Student: The target is a GFA family protein from Ciceribacter: MPSNDELPQERRLRGGCMCEAVTYEVADNFLYAINCHCSKCRRTTGSAFKPIAGVAVEDFEVTAGTDNLFRHGDPDGIHDMHCRTCGSLVYSWIAERGTVKVHVPMGTLMDAPSIRPAMHIFVGSKAPWFEITDDLPQYVSFPP

The starting nanobody, numbered sequentially along its chain, is: EVQLVESGGGLVQAGGSLRLSCVASGITYRLPGMAWYRQPPGNERDWVATIQFGVPFYADSVKGRFTVSRDNAKNTLYLQMNSLEPEDTATYYCWDLVRRIWGQGTLVTVSS

The predicted pose of the binder on its target:
């Protein structure tokens, strides 16, 4: 039987916008997953919080619909990429302090990631109509 | 180690075209984010174009005239420059947004 032991295979997850005009693939090798309650995350998603999976830029790839993406934010810094057709927030480019990461809104994943959110951040800005009911650590801003 | 080498610069008449290349060595053929900048003589370095995950962005001054593209098989970034104007005269640099390294630059001179 053929063996794939010599092929380092990362599980590849599919994702995309609501209308599927924009699709991506991401390696199931996330650096972190967090629930962000900051006011910007709430307003850009229209949700009580944004569930974010952070991944290295090399592990993320847009597979369809590059001409259907709309940018909001600083092209050389932090910006959000939305589908022009349906409005879904598809991913964010996070360039800070000499590093670059991609934030995947976990709700856009079509395949289940191996990682789960480990904490809540910016709970100082938590929506007053939403109650956190899990036992995950909560931080007013970032963890120490 | 990663190195970026630009080429394709030269002297061209206004209204002409040039295609710049930036070859990346020492990396995989997937370059998630690359950009072109230019430095006019005696001036600051200005952003020209960026391509991230195949999505292009352009400075207003070059929209419709310049096209950034990438050939993954050759690890090469291109800048197609059409309808060149004397104000496009500059040294053009490629920039790796992730690794934060510059190429050596290639000079473009547009004569009136």
């Amino acid at each position: 039987m053929p063996s794939n032991d010599e092929l380092p295979q990362e599980r590849r997850l599919r994702g995309g916008c609501m209308c599927e005009a924009v699709t991506y693939e991401v390696a199931d090798n996330f650096l972190y997953a967090i629930n962000c309650h900051c006011s910007k995350c709430r307003r850009t998603t229209g949700s009580a919080f944004k569930p974010i999976a952070g991944v290295a830029v090399e592990d993320f790839e847009v597979t369809a619909g590059t001409d259907n993406l709309f940018r909001h934010g600083d092209p050389d810094g932090i910006h959000d990429m939305h589908c022009r057709t349906c409005g879904s927030l598809v991913y964010s480019w996070i360039a800070e302090r000499g590093t670059v990461k991609v934030h995947v809104p976990m709700g856009t994943l079509m395949d289940a990631p191996s990682i789960r959110p480990a904490m809540h951040i910016f709970v100082g800005s938590k929506a007053p109509w939403f109650e956190i009911t899990d036992d995950l650590p909560q931080y007013v801003s970032f963890p120490p | 180690e990663v190195q970026l080498v630009e080429s394709g610069g030269g002297l061209v008449q206004a209204g002409g075209s040039l295609r710049l290349s930036c070859v990346a060595s020492g990396i995989t053929y997937r370059l998630p984010g690359m950009a072109w900048y230019r430095q006019p003589p005696g001036n600051e370095r200005d952003w020209v174009a960026t391509i991230q995950f195949g999505v292009p962005f352009y400075a207003d001054s070059v929209k419709g005239r310049f096209t950034v593209s990438r050939d993954n098989a050759k690890n090469t970034l291109y800048l197609q420059m059409n309808s060149l104007e004397p104000e496009d005269t500059a040294t053009y640099y490629c920039w790796d947004l992730v690794r934060r390294i510059w190429g050596q630059g290639t000079l473009v001179t547009v004569s009136s």

Tutor: Every structure and outcome we discuss is computed, and none is measured.

Student: The first trial is G33D, in the binder's CDR1. What happens?

Tutor: The substitution is computed to be unfavorable. Glycine just grazes target W93, and with aspartate the complex has no reliable pose. A charged group probably sits poorly so close to that large aromatic ring, where it would have to give up some surrounding water. The starting design remains the current lead.

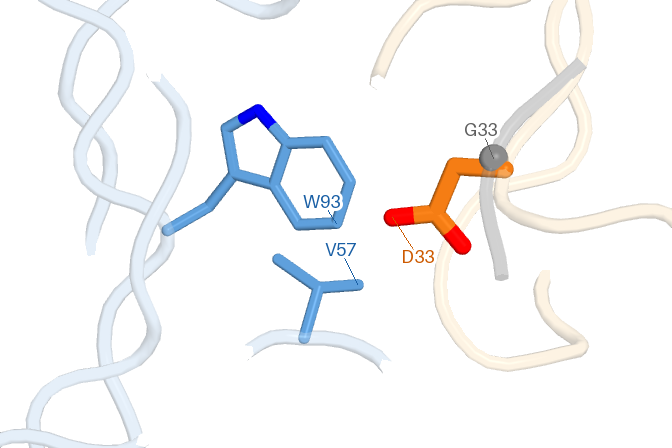
Binder G33D overlaid on the earlier pose near target V57 and W93, with the old side chain gray, the new one orange and target residues blue. These views use one predicted model apiece and draw its polar contacts as dashes; a bond that most other predictions lack is treated as absent in the text.

Student: What about L97D, in CDR3?

Tutor: It is predicted to diminish binding, so it is dropped. Leucine rests against target W93, while the aspartate variant cannot be placed with confidence. The likely cost is trading a hydrophobic partner for the tryptophan for a short, charged side chain.

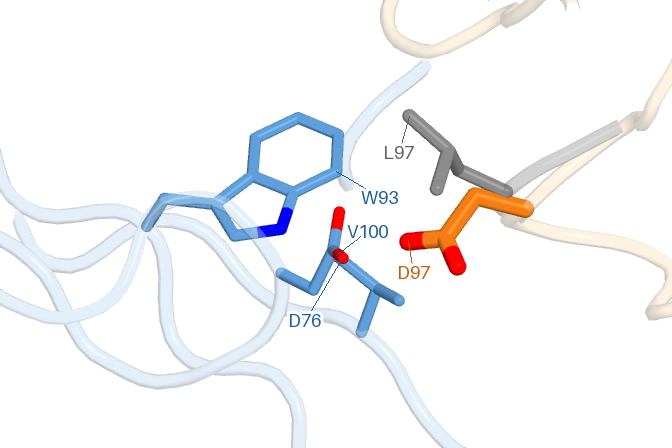
Binder L97D overlaid on the earlier pose, with target D76, W93 and V100.

Student: How does V55A, in CDR2, fare?

Tutor: The predicted effect is strongly positive, and this becomes the current lead. Valine and alanine both pack against target T66, so the local contact does not explain the gain. Elsewhere, binder Q52 adds a hydrogen bond to target Y91, and binder R100 exchanges its packing on target G98 for a hydrogen bond to the backbone of target D76. The smaller side chain may let the nanobody settle into a better position.

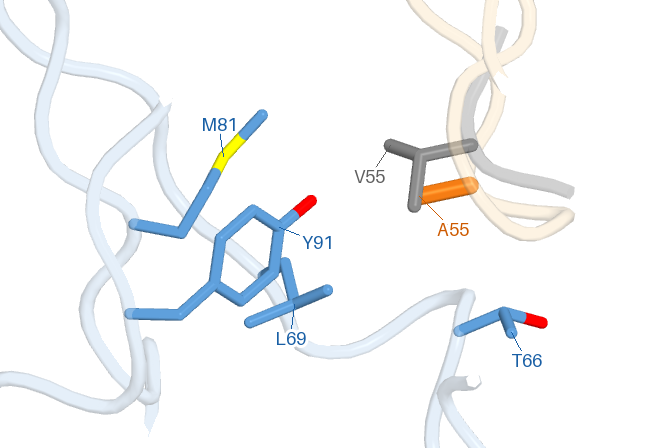
Binder V55A with target T66, L69, M81 and Y91.

Student: With A55 in place, what does G54S do next door?

Tutor: It is predicted to diminish binding greatly. Glycine only brushes target T66, whereas serine hydrogen bonds to it through the binder's backbone, so the contacts alone do not account for the loss. Perhaps this loop needs a backbone shape that glycine adopts more easily. G54 stays.

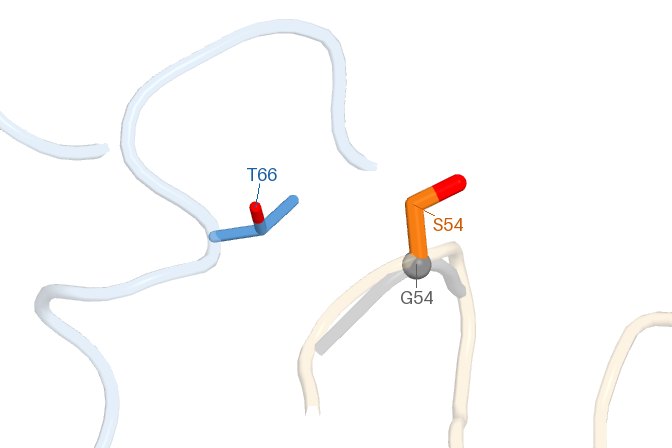
Binder G54S beside target T66.

Student: And G33D again, this time on the design carrying A55?

Tutor: Here it is computed to be very unfavorable. The faint contact between glycine and target W93 again gives way to a complex with no dependable pose. Seeing this in both backgrounds supports the inference that aspartate is ill suited to this spot.

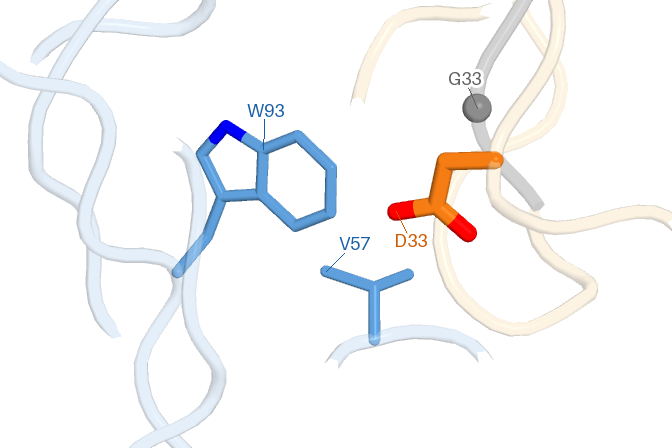
Binder G33D with target V57 and W93.

Student: What comes of F57H, in the framework just after the CDR2 loop's tip?

Tutor: The predicted effect is strongly negative. Binder F57 lies against target L69, R71 and M81, and the histidine variant has no trustworthy pose. Leucine, methionine and the hydrocarbon stretch of arginine offer a largely nonpolar surface, which plausibly suits phenylalanine better than a smaller, more polar ring.

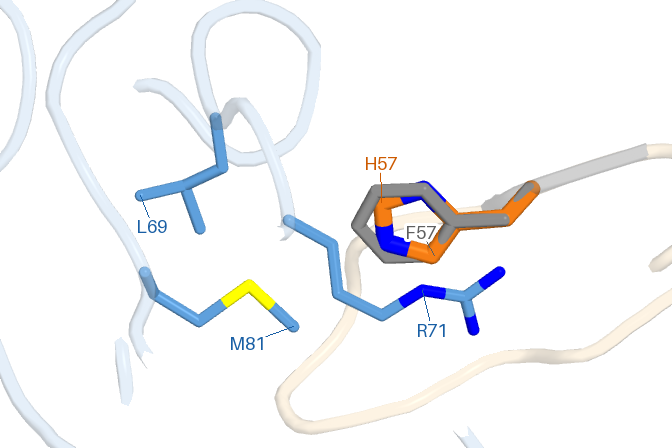
Binder F57H overlaid on the earlier pose, with target L69, R71 and M81.

Student: What about F53V, in CDR2?

Tutor: That is computed to be highly unfavorable. The phenylalanine nestles among target V57, F60, V62, Y91, W93 and V102, a pocket of aliphatic and aromatic side chains. With valine, no pose is convincing. Valine is hydrophobic too, but it is probably too short to fill the space.

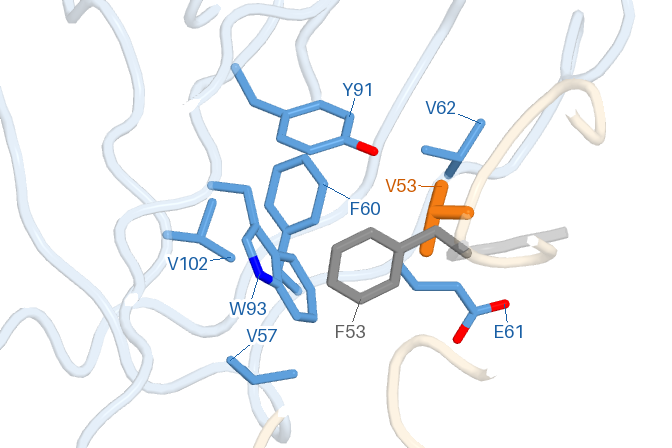
Binder F53V overlaid on the earlier pose, with target V57, F60, E61, V62, Y91, W93 and V102.

Student: How does the neighboring substitution Q52E turn out?

Tutor: It is predicted to boost binding, and the design with E52 and A55 becomes the current lead. Glutamine hydrogen bonds to target H79 and Y91 and packs on W93. Glutamate retains all of that and also packs against target H79 and M81. The two side chains are similar in shape, but a carboxylate is a stronger hydrogen bond acceptor, which may suit the histidine and the tyrosine hydroxyl. Having those partners could be what makes a charge acceptable so near W93.

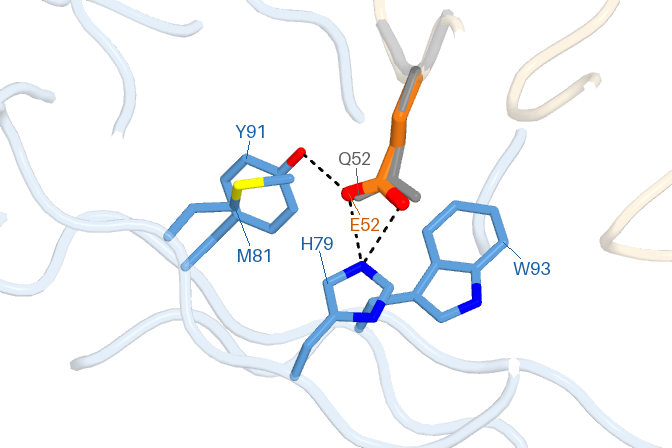
Binder Q52E with target H79, M81, Y91 and W93.

Student: What does R100G do, in CDR3?

Tutor: Its predicted effect is negative, so arginine stays. Binder R100 hydrogen bonds to the backbone of target D76, while glycine makes no lasting contact with the target. Losing that link is the simplest explanation, although glycine may also loosen the loop.

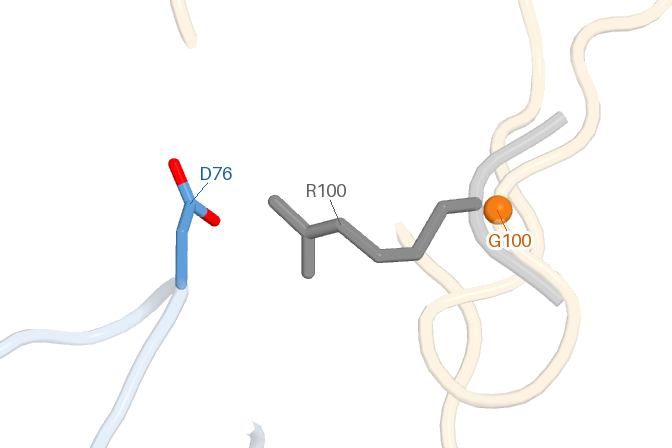
Binder R100G near target D76.

Student: And Y29T, in CDR1?

Tutor: It is computed to be about neutral, and the current lead stands. Neither tyrosine nor threonine touches the target consistently. Elsewhere, binder R100 gains a salt bridge with target D76, while binder Y37 loses its hydrogen bond to that aspartate and binder E52 loses its packing on target M81. These shifts may offset one another, or may simply matter little.

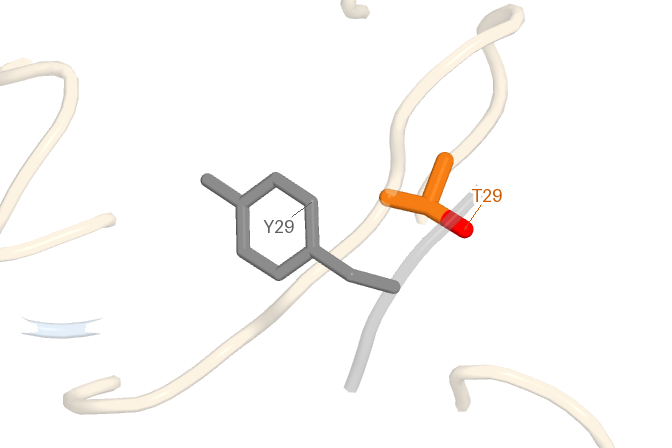
Binder Y29T, with the old binder overlaid on the new pose and no target residue near enough to draw.

Student: What happens with G33A?

Tutor: Predicted binding is essentially unchanged, so G33 is kept. Alanine packs on target W93, which glycine hardly reaches. Binder W47 and W95 pick up packing on target P75 and D76, respectively, and the R100 salt bridge appears, while the Y37 hydrogen bond and the contact of E52 with target M81 disappear. There is evidently room for a methyl group, which suggests that aspartate's trouble was its charge or extra bulk.

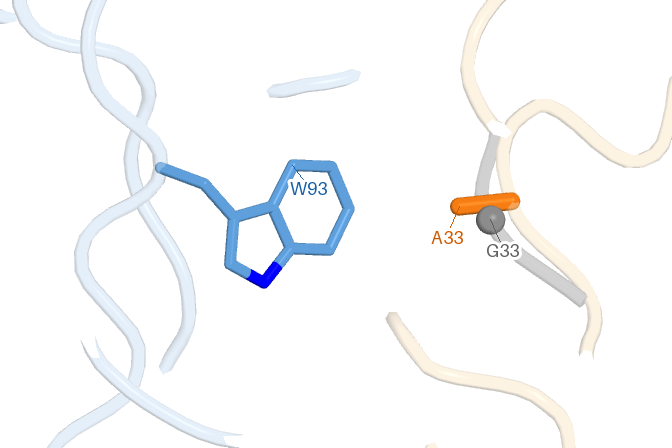
Binder G33A beside target W93.

Student: How about P56E, in CDR2?

Tutor: The predicted effect is roughly neutral, and it is not carried forward. Proline skims target T66, and glutamate finds no steady partner. Binder E52 and V98 lose their packing on target M81 and V57, respectively, at no apparent cost. Position 56 seems peripheral enough to tolerate a charge.

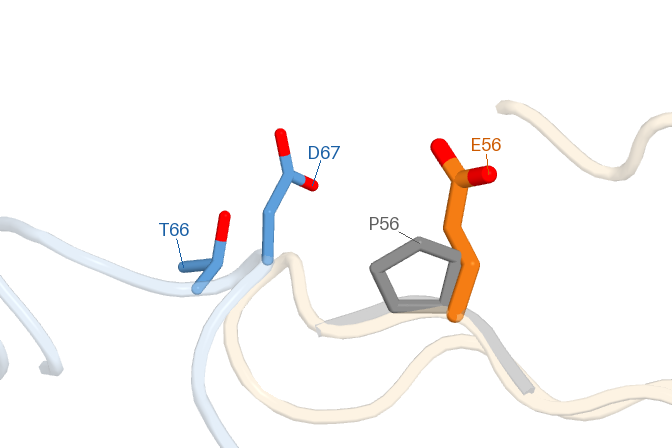
Binder P56E with target T66 and D67.

Student: Back at position 53, what does F53Y do?

Tutor: It is computed to make little difference, so F53 remains. Tyrosine preserves the packing on target F60, V62, Y91, W93 and V102 and adds E61. Its contact with target V57 changes from packing to a hydrogen bond with the backbone. The ring still occupies the pocket, and the new bond may just repay the cost of burying a hydroxyl group.

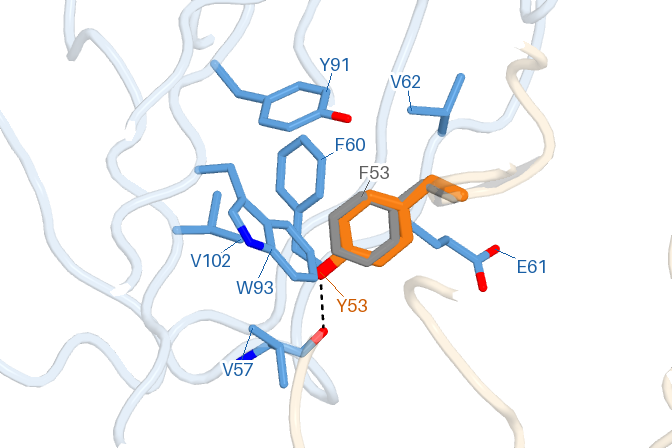
Binder F53Y with target V57, F60, E61, V62, Y91, W93 and V102.

Student: And Y29F?

Tutor: Predicted binding stays about level, and the current lead is unchanged. Phenylalanine packs against target E58, where tyrosine had no persistent contact. A nonpolar ring probably gains little from touching a charged glutamate. Together with the threonine result, this suggests that position 29 contributes little.

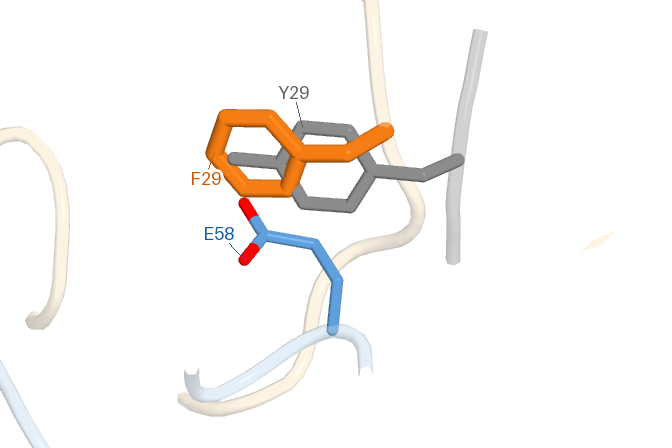
Binder Y29F beside target E58.

Student: What is the outcome of P32V, in CDR1?

Tutor: It is computed to be close to neutral and is not adopted. Proline packs on target V57, whereas valine packs on target W93, and binder E52 again loses touch with target M81. One modest hydrophobic contact appears to stand in for another.

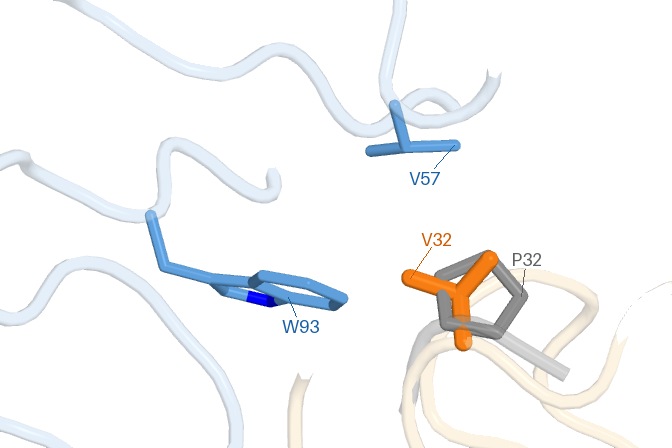
Binder P32V with target V57 and W93.

Student: What about F53A?

Tutor: It is predicted to diminish binding sharply. Of the phenylalanine's packing partners, alanine retains only target F60, though it adds a backbone-to-backbone hydrogen bond with target V62. Binder E52, L97 and V98 also lose their packing on target M81, W93 and V57, respectively. Since valine fares badly too and tyrosine is tolerated, the pocket appears to need an aromatic ring, which may also steady the surrounding interface.

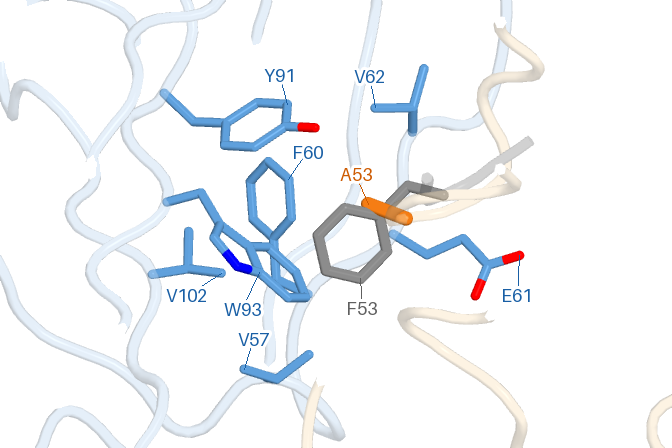
Binder F53A with target V57, F60, E61, V62, Y91, W93 and V102.

Student: How does F57W fare?

Tutor: The predicted effect is negative, so binder F57 stays. Tryptophan keeps the packing on target R71 and M81 but loses L69, and binder E52 no longer packs on M81. The larger ring may sit awkwardly here. With histidine also unfavorable, phenylalanine seems to offer the best match of size and nonpolar character among the three.

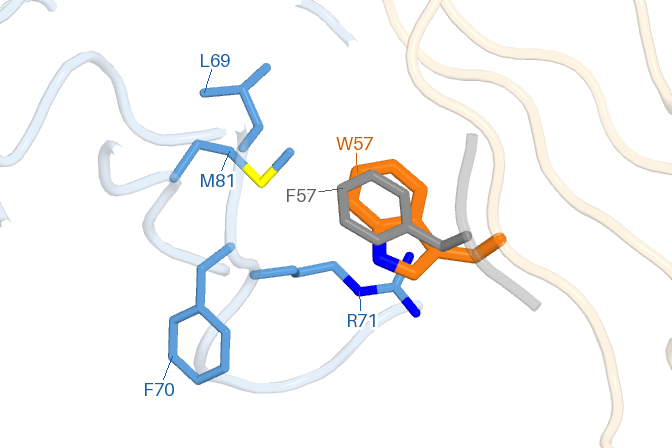
Binder F57W with target L69, F70, R71 and M81.

Student: And P32S?

Tutor: It leaves predicted binding about where it was and is not kept. Serine makes only glancing contact with target V57 and W93, in place of proline's packing on V57. At target D76, the salt bridge from binder R100 appears and the hydrogen bond from binder Y37 goes. With valine and serine both tolerated, neither proline's rigidity nor its packing looks essential.

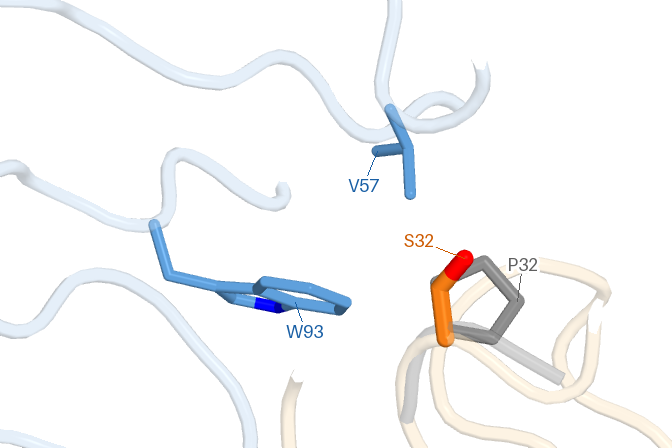
Binder P32S with target V57 and W93.

Student: Which design comes out best overall?

Tutor: The one carrying V55A and Q52E. It is predicted to bind far better than the starting nanobody, and its interface is modelled with confidence.

Its sequence is: EVQLVESGGGLVQAGGSLRLSCVASGITYRLPGMAWYRQPPGNERDWVATIEFGAPFYADSVKGRFTVSRDNAKNTLYLQMNSLEPEDTATYYCWDLVRRIWGQGTLVTVSS

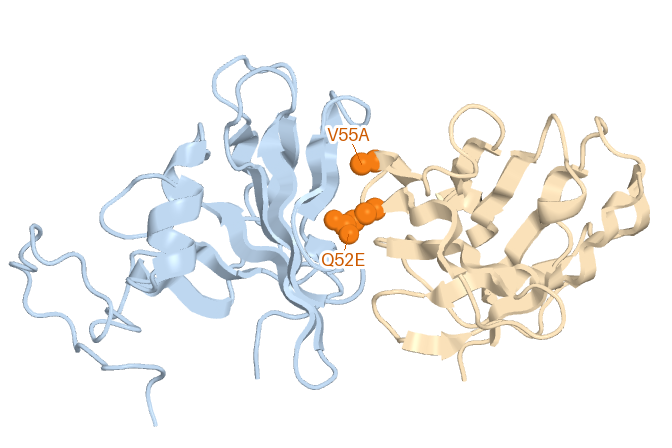
The whole final complex, with the target pale blue, the binder pale orange and the side chains that differ from the start shown as orange spheres.

Student: So what does this target want from a binder?

Tutor: The predictions favor an interface built around CDR2. Binder position 53 needs an aromatic ring, phenylalanine or tyrosine, for the pocket formed by target V57, F60, V62, Y91, W93 and V102. Position 57 prefers phenylalanine against target L69, R71 and M81. Glutamate is favored at 52, where it hydrogen bonds to target H79 and Y91. Near target T66, small residues do best, with glycine at 54 and alanine at 55.

In CDR3, the predictions favor keeping the hydrophobic L97 against target W93 and the long R100 reaching target D76. Binder position 33 accepts glycine or alanine, while 29, 32 and 56 tolerate the substitutions tried without gaining from them.

The things to avoid are aspartate at binder 33 or 97, small side chains at 53, serine at 54, histidine or tryptophan at 57, and glycine at 100. An added contact alone is no guarantee of better predicted binding, since what seems to count is a filled pocket and polar groups with suitable partners.